# Fitting an antibody to a greasy patch on HPr

How does an antibody cover exposed hydrocarbon while accommodating the polar groups around it? That is the problem posed by this site on the phosphocarrier protein HPr from Eubacteriales, where a helix rich in leucine and isoleucine lies beside polar and charged side chains.

Target sequence: MSQIRIKLNETADVREFVKAAEKCDFDVDICYGSAMVDAKSILGIISLGLAKILTVQCHGENKDFVREISKFAVA

Starting antibody Fv: VH: EVQLVESGGGVVQPGGSLRLSCAVSGFTFSKYTMHWVRQAPGKGLDWVSLISSNGNNKYYADSVKGRFTISRDSSKNSLYLQMNSLRTEDTALYYCAKQLVEDLPRPLYIFDIWGQGTMVTVSS VL: DIQMTQSPSSLSASVGDRVTITCRASQSGGILVNWYQQKPGKAPKLLIYVNFLLQSGVPSRFSGSGSGTDFTLTISSLQPEDFATYYCQQANYLPITFGPGTKVDIK

Here is the predicted structure of the unmutated complex.
């Protein structure tokens, strides 16, 4: 399992992120504080807030997904 | 098939009271947050109040706080607005509106279904 | 409270024109905007929600964009049925607030 910290600054970033997450055969969650939503839910992610530092929790392994979302990663 | 039908509007003097109703059909009423939104003649839209799906959370615009009470009865598929101490500036067409999405960590206030409104006129 | 403004307050346009309506929030902070269409004597109709999502049954000539404090509704090719008043509404803070509206008239 990988945990990746990301920041999605615009609604277009959310759309791109969800598109990548939908390619995974396993559950992907996004967390902000105590809140957790399905990473495949556009409205769920938007409700957490844009431009927040979010934690991505993968319940499986997909190296293409990790590579695709690395552009949103927080250094 | 989804319908929101408002009723209970009328003409009343300042200081008077009215109770508005909104009859709901075509969806599971108990699952959704409901809102009242009003529009004065020739003017824009003005949010009034919301009540959560279970009825436990109620919020009001400052202009009506303490005078208006929102409520719901799931057994009757009905939303209500009790309006007391009415003022001339409360004159408006009152819409009920359904919130589109629930069960988010932070609410999104999106009104996908509106009724046609019931007119409230407050004049001396 | 988050105040919403709109510009222009009114415009005249011809069928086929590209129309852009602007909505501005008084504060930043991840504001999300919905857009409604209202014809005289009718209830508002949801067009776009959370900046860019198109409501079911709404023609694809409608689109929304924006971030921060500035948001736009665009009609790519105005149709006769699009003459109406358009309202923006910030979707994620209480109290819920609407813009004052933009009236689109036939030229």
């Amino acid at each position: 399992m990988s945990q990746i910290r990301i920041k999605l600054n615009e609604t277009a970033d959310v759309r791109e992120f969800v598109k990548a997450a939908e390619k995974c055969d396993f559950d992907v969650d996004i967390c902000y504080g105590s809140a957790m939503v399905d990473a495949k839910s556009i409205l769920g992610i938007i409700s957490l807030g844009l431009a927040k530092i979010l934690t991505v929790q993968c319940h499986g392994e997909n190296k293409d997904f990790v590579r695709e979302i690395s552009k949103f990663a927080v250094a | 098939e989804v319908q929101l039908v408002e009723s209970g509007g009328g003409v009343v003097q300042p200081g008077g009271s009215l109770r508005l109703s909104c009859a709901v059909s075509g969806f599971t009423f108990s699952k959704y947050t409901m809102h009242w939104v009003r529009q004065a003649p020739g003017k824009g839209l003005d949010w009034v109040s919301l009540i959560s799906s279970n009825g436990n959370n109620k919020y009001y615009a400052d202009s009506v706080k303490g005078r208006f009470t929102i409520s719901r009865d799931s057994s009757k598929n009905s939303l209500y607005l009790q309006m007391n101490s009415l003022r001339t500036e409360d004159t408006a067409l009152y819409y009920c509106a359904k919130q589109l999405v629930e069960d988010l960590p932070r609410p999104l206030y999106i009104f996908d279904i509106w009724g046609q409104g019931t007119m409230v006129t407050v004049s001396s | 409270d988050i105040q919403m403004t709109q510009s222009p307050s009114s415009l005249s346009a011809s069928v086929g024109d590209r129309v852009t309506i602007t909505c501005r929030a008084s504060q930043s902070g991840g504001i999300l905007v919905n857009w409604y269409q209202q014809k005289p004597g009718k209830a508002p109709k949801l067009l776009i929600y959370v900046n860019f999502l198109l409501q079911s049954g709404v023609p694809s000539r409608f689109s929304g964009s924006g971030s921060g404090t500035d948001f736009t509704l665009t009609i790519s090719s105005l149709q006769p049925e699009d003459f109406a008043t358009y309202y923006c509404q910030q979707a994620n803070y209480l109290p819920i607030t609407f813009g004052p509206g933009t009236k689109v008239d036939i030229k």

Heavy-chain residues carry the prefix H:, light-chain residues L:, and target residues none; numbering is sequential along each chain. All structures and binding outcomes here come from computation, and none has been measured.

At the start, CDR-H3 lies against target L43 and S47 and reaches the strand residues A35 and V37. The light chain covers L43, I46, T11 and R15. Each step makes one mutation in the working design, the best so far.

## 1. L:L32→P

L:L32, in CDR-L1, rests against target I46. Is proline here likely to harm binding?

Result: No, it is predicted to help, and L:P32 enters the working design.

Proline keeps the I46 contact. H:L108 now reaches I46 too, while L:N51 hydrogen-bonds to T11 and the L:G68 backbone to E10, though H:V101 leaves L43. The compact, rigid ring may let the neighbouring loops settle more closely.

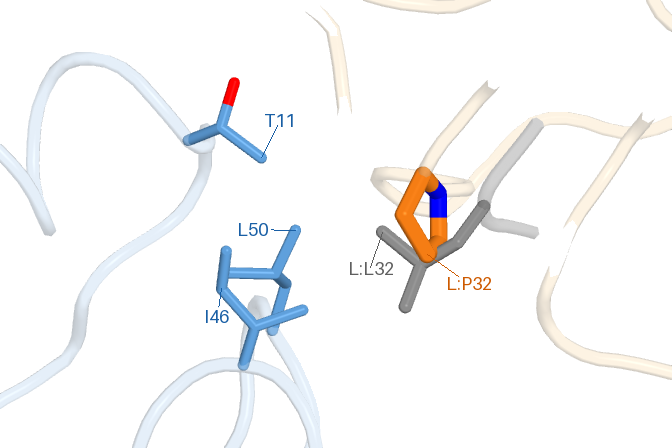
L:L32→P near target T11, I46 and L50, with the old side chain gray, the new one orange and target residues blue. Dashes in these pictures mark polar contacts in a single prediction; the discussion ignores those that don't recur across predictions.

## 2. L:F52→G

L:F52, in CDR-L2, lies across T11, R15 and I42. Does a glycine variant bind less or more avidly than the working design?

Result: Less avidly, by prediction, so phenylalanine stays.

Glycine only grazes T11 and R15. Neighbours find new contacts with T11 and L43, but the hydrogen bonds gained in step 1 disappear. These adjustments apparently cannot replace the ring's broad surface.

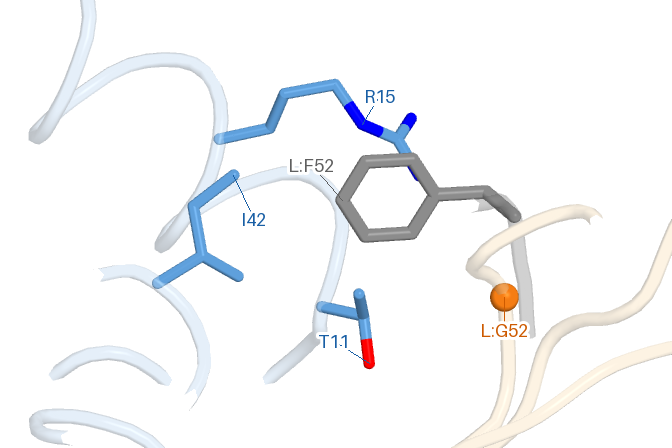
L:F52→G beside target T11, R15 and I42.

## 3. L:G29→M

L:G29, in CDR-L1, just brushes target L50. What would you anticipate from methionine?

Result: Essentially no change in computed binding; the working design keeps glycine.

Methionine finds no lasting contact with the target. Extra hydrocarbon presumably earns nothing without a surface to cover.

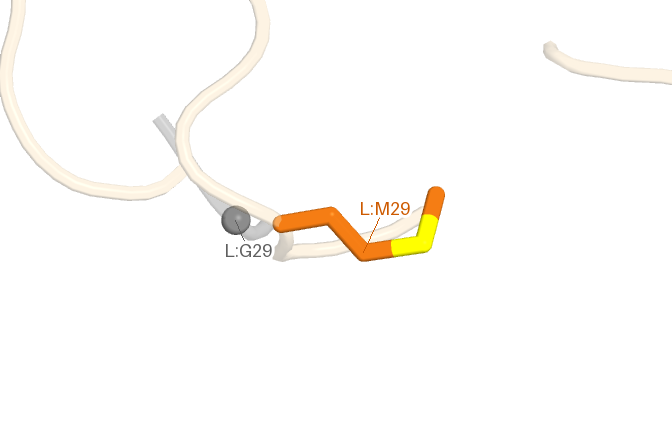
L:G29→M, with no target residue close enough to be drawn.

## 4. L:G30→N

Next door, L:G30 lightly touches N9, E10 and L50. What is the net effect of asparagine?

Result: No net effect is predicted, and the mutation is not kept.

Asparagine hydrogen-bonds to the N9 backbone and leans on L50, but the bond from L:G68 to E10 is lost. The gain and the loss may simply cancel.

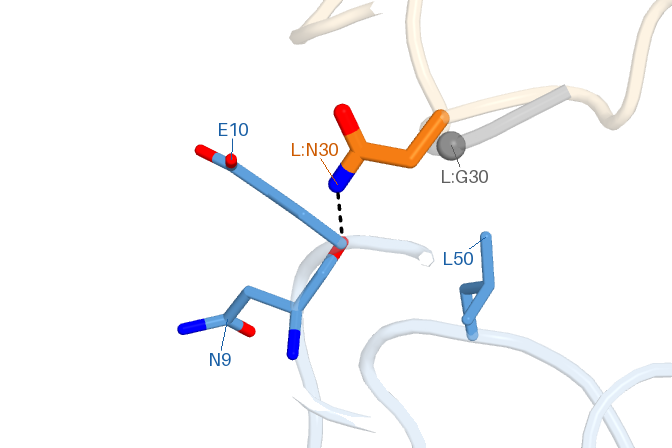
L:G30→N beside target N9, E10 and L50.

## 5. H:L108→R

H:L108, in CDR-H3, sits on L43 and I46. Is arginine likely to be harmful?

Result: Yes, the predicted harm is large, and leucine stays.

The variant cannot be placed on the target with confidence, so its contacts are unknown. A long, charged side chain is probably a poor fit over hydrocarbon, where it would shed water without finding a countercharge.

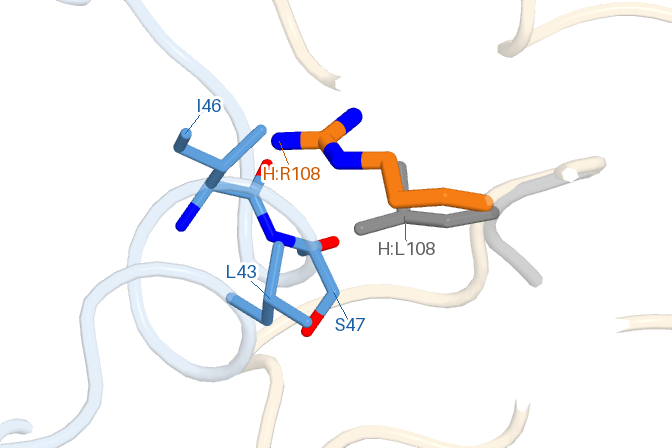
H:L108→R, laid onto the earlier design's pose, with target L43, I46 and S47.

## 6. H:L104→G

H:L104, also in CDR-H3, presses against S47. Would glycine make binding less or more avid?

Result: Less avid in the model, so the working design is unchanged.

Glycine loses hold of the target, H:P105 leaves V37, and H:L108 leaves L43. New contacts, including a backbone hydrogen bond between H:R106 and S47, do not compensate. Leucine may both cover the helix and steady its own loop.

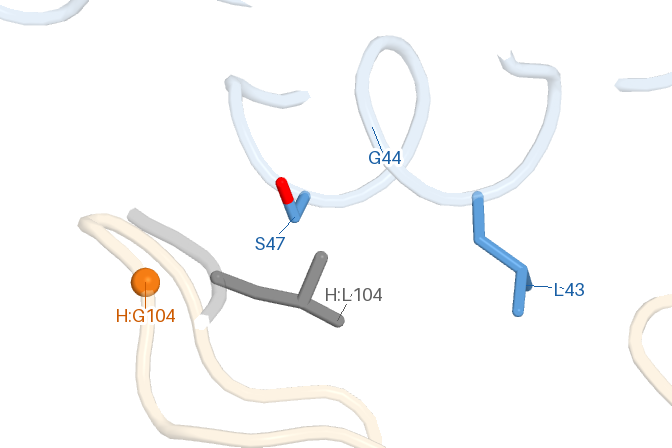
H:L104→G near target L43, G44 and S47.

## 7. L:I31→L

L:I31, in CDR-L1, has no persistent contact with the target. If you tried its isomer leucine, what would you expect?

Result: A predicted improvement, and L:L31 is carried forward.

Leucine only skims L50, and H:R106 moves near the like-charged K52, so the contacts do not explain the gain. Moving the side-chain branch away from the backbone might ease the loop's shape beside L:P32.

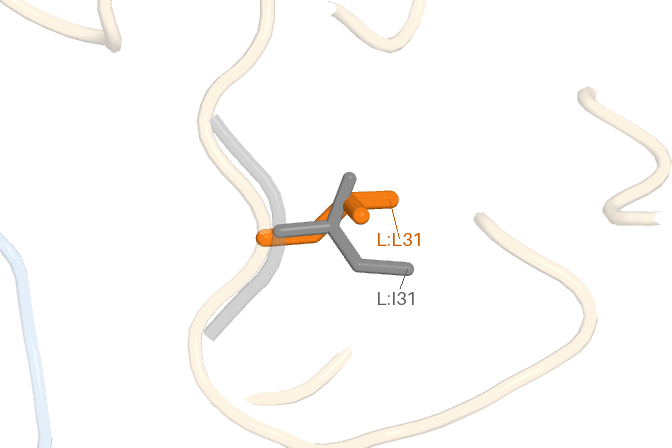
L:I31→L, with no target residue near enough to show.

## 8. L:V50→H

L:V50, in CDR-L2, nestles against L43 and I46. What does histidine do to binding overall?

Result: A large net loss is predicted, and valine remains.

No reliable binding pose emerges. Histidine is bulkier and more polar than valine, and either property could be unwelcome against these aliphatic side chains.

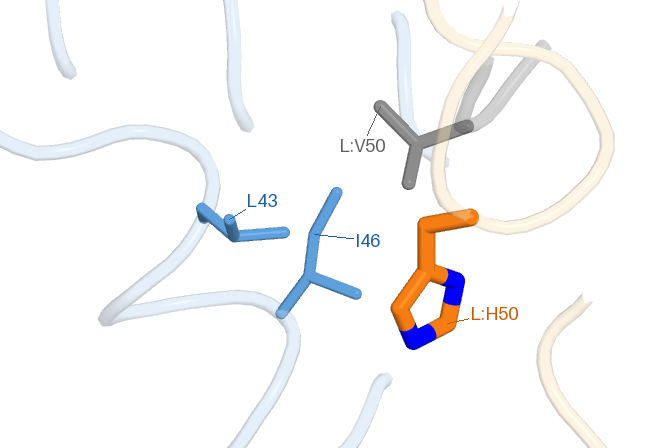
L:V50→H with target L43 and I46.

## 9. H:N56→R

H:N56, in CDR-H2, makes no sustained contact with the target. Is arginine likely to hurt?

Result: No, it is predicted to be neutral, and it is not adopted.

Arginine does not engage the target either. Compare step 5: the same side chain is tolerated here, probably because it lies outside the interface.

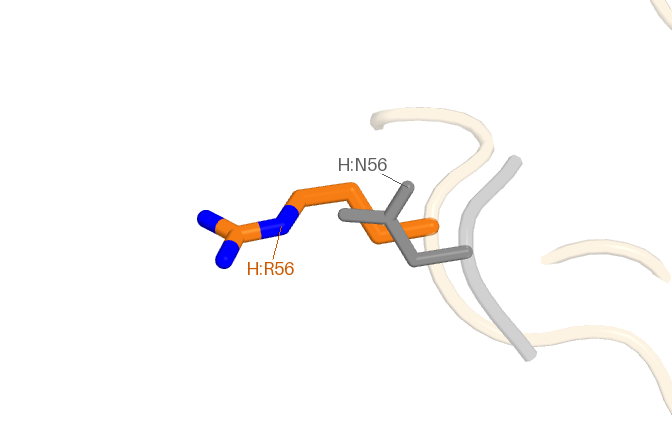
H:N56→R, with no target residue within drawing range.

## 10. L:F52→D

Return to L:F52, spread over T11, R15 and I42. Does an aspartate variant bind less or more avidly?

Result: Far less avidly, according to the prediction; phenylalanine is retained.

Aspartate forms a salt bridge with R15 and a hydrogen bond to T11, but the I42 contact goes, and L:Y49 leaves L43. The new polar bonds probably cannot repay the cost of stripping water from a carboxylate and giving up the ring's packing.

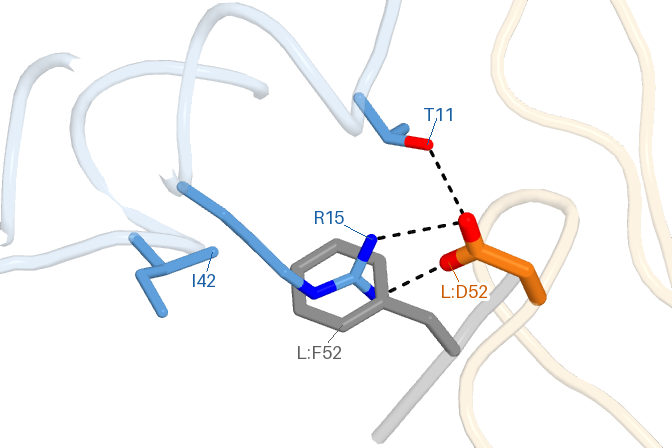
L:F52→D beside target T11, R15 and I42.

## 11. H:L108→N

H:L108 now contacts S47 as well as L43 and I46. What outcome would you anticipate with asparagine?

Result: A decline in modelled binding, so leucine stays.

Asparagine makes only glancing contact with these residues, although H:R106 settles onto S47. Together with step 5, this suggests that the position needs a nonpolar side chain that fills the space.

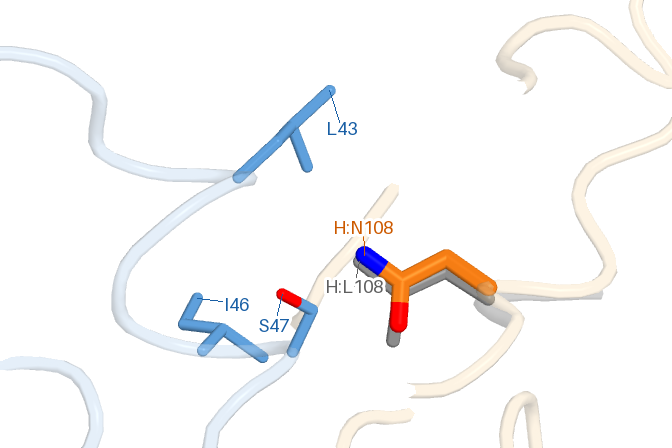
H:L108→N beside target L43, I46 and S47.

## 12. H:Q99→E

H:Q99, at the base of CDR-H3, has no stable contact with the target. What is the net effect of glutamate?

Result: A predicted net gain, and H:E99 joins the working design.

Glutamate also stays off the target. Elsewhere, H:L104 reaches L43, L:S67 meets E10, and H:R106 rests on S47 and is no longer close to K52. The effect looks indirect, perhaps a repositioning of the loop. Relief of charge repulsion may contribute, though step 7 improved despite that repulsion.

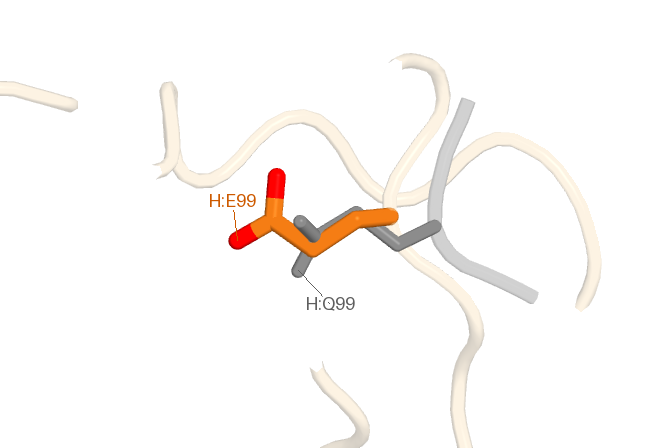
H:Q99→E, with no target residue close enough to appear.

## 13. L:G30→I

L:G30 still makes faint contact with N9, E10 and L50. Is isoleucine likely to be harmful?

Result: Yes, severely so in the prediction, and glycine is kept.

Isoleucine packs against N9 and L50, but L:P32 loses I46, and both L:S67 and L:G68 lose E10. Since asparagine was tolerated in an earlier working design, the trouble may be branched, nonpolar bulk beside the backbone, which could displace the loop.

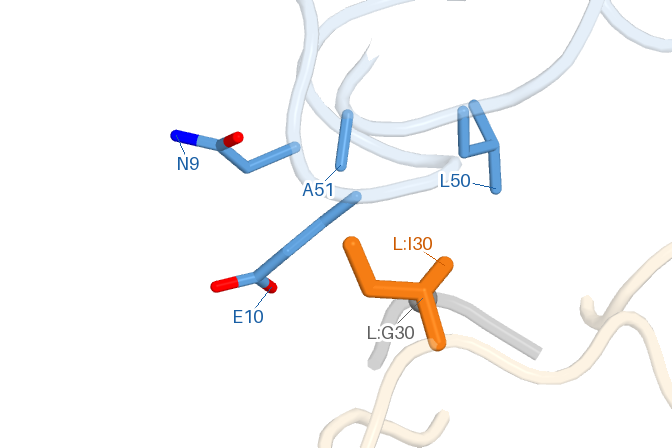
L:G30→I near target N9, E10, L50 and A51.

## 14. H:R106→N

H:R106, in CDR-H3, lies against S47. Would an asparagine variant bind less or more avidly?

Result: It is expected to bind less avidly, so arginine remains.

Asparagine trades that packing for a hydrogen bond to the S47 backbone. Arginine's long side chain may offer more useful surface than the short amide, though the contacts alone do not settle this.

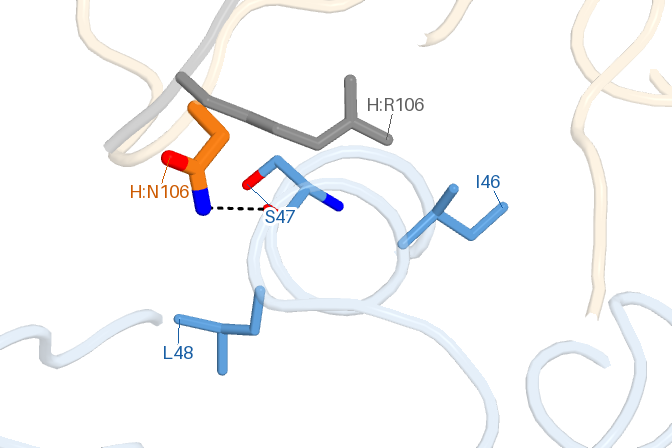
H:R106→N near target I46, S47 and L48.

## 15. L:P32→L

L:P32 rests on I46, and its neighbour is now L:L31. What would you anticipate from restoring the original leucine?

Result: A steep predicted decline, so proline stays.

Leucine still touches I46, but H:L104 loses L43, H:L108 loses I46, and L:N51 no longer packs against T11. As in step 1, proline seems to matter through the fit it allows other residues.

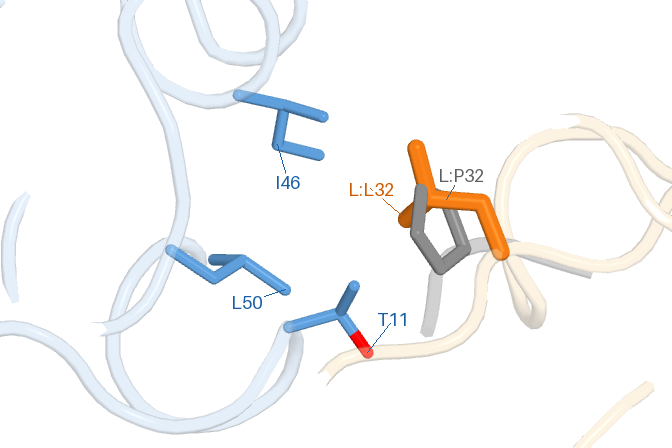
L:P32→L near target T11, I46 and L50.

## 16. L:F52→L

L:F52 continues to cover T11, R15 and I42. What is the net effect of leucine, another nonpolar residue?

Result: A net loss in computed binding, and phenylalanine is retained.

Leucine holds T11 and R15 but misses I42, and the contacts of L:S67 and L:G68 with E10 lapse. Glycine, aspartate and leucine all forfeit I42, which suggests that the ring's reach matters along with its nonpolar character.

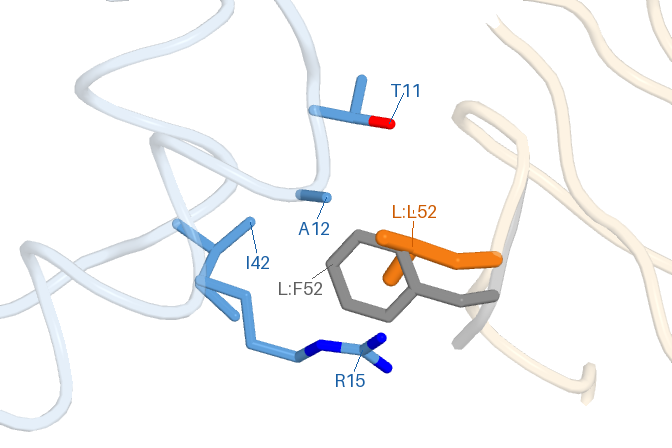
L:F52→L near target T11, A12, R15 and I42.

## The final design

The best design combines L:L32→P, L:I31→L and H:Q99→E. It is predicted to bind far better than the starting antibody, with a confidently modelled interface.

Final sequence: VH: EVQLVESGGGVVQPGGSLRLSCAVSGFTFSKYTMHWVRQAPGKGLDWVSLISSNGNNKYYADSVKGRFTISRDSSKNSLYLQMNSLRTEDTALYYCAKELVEDLPRPLYIFDIWGQGTMVTVSS VL: DIQMTQSPSSLSASVGDRVTITCRASQSGGLPVNWYQQKPGKAPKLLIYVNFLLQSGVPSRFSGSGSGTDFTLTISSLQPEDFATYYCQQANYLPITFGPGTKVDIK

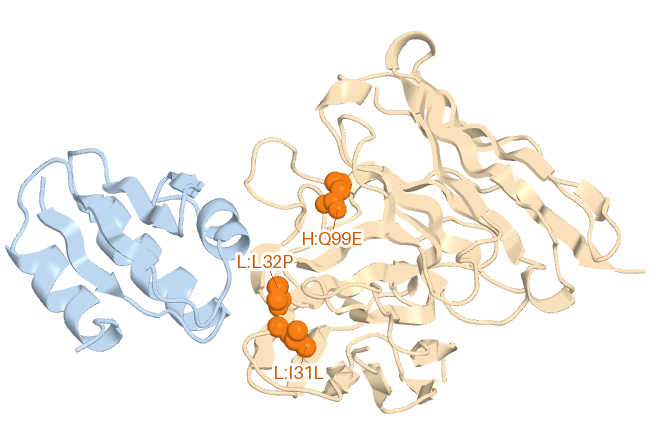
The whole final complex, with the target pale blue, the binder pale orange and side chains that differ from the start as orange spheres.

## What this target wants

The predictions favor a close, nonpolar cover over L43, I46 and S47, supplied by leucines at H:104 and H:108 and a small valine at L:50. They favor phenylalanine at L:52 to span T11, R15 and I42, and arginine over asparagine at H:106. H:P105 on the strand and L:Y49 on L43 also contribute contacts, as do the hydrogen bonds to T11 and E10 from L:N51 and L:G68, but these positions are untested.

Loop shape appears to count as well. The models prefer proline at L:32, leucine at L:31 and glutamate at H:99, although the last two make little or no contact with the target.

The predictions argue against polar or charged side chains over the hydrophobic helix, against shrinking the residues that cover it, and against branched bulk at L:30. At this site, they do not favor giving up good packing for a new hydrogen bond or salt bridge.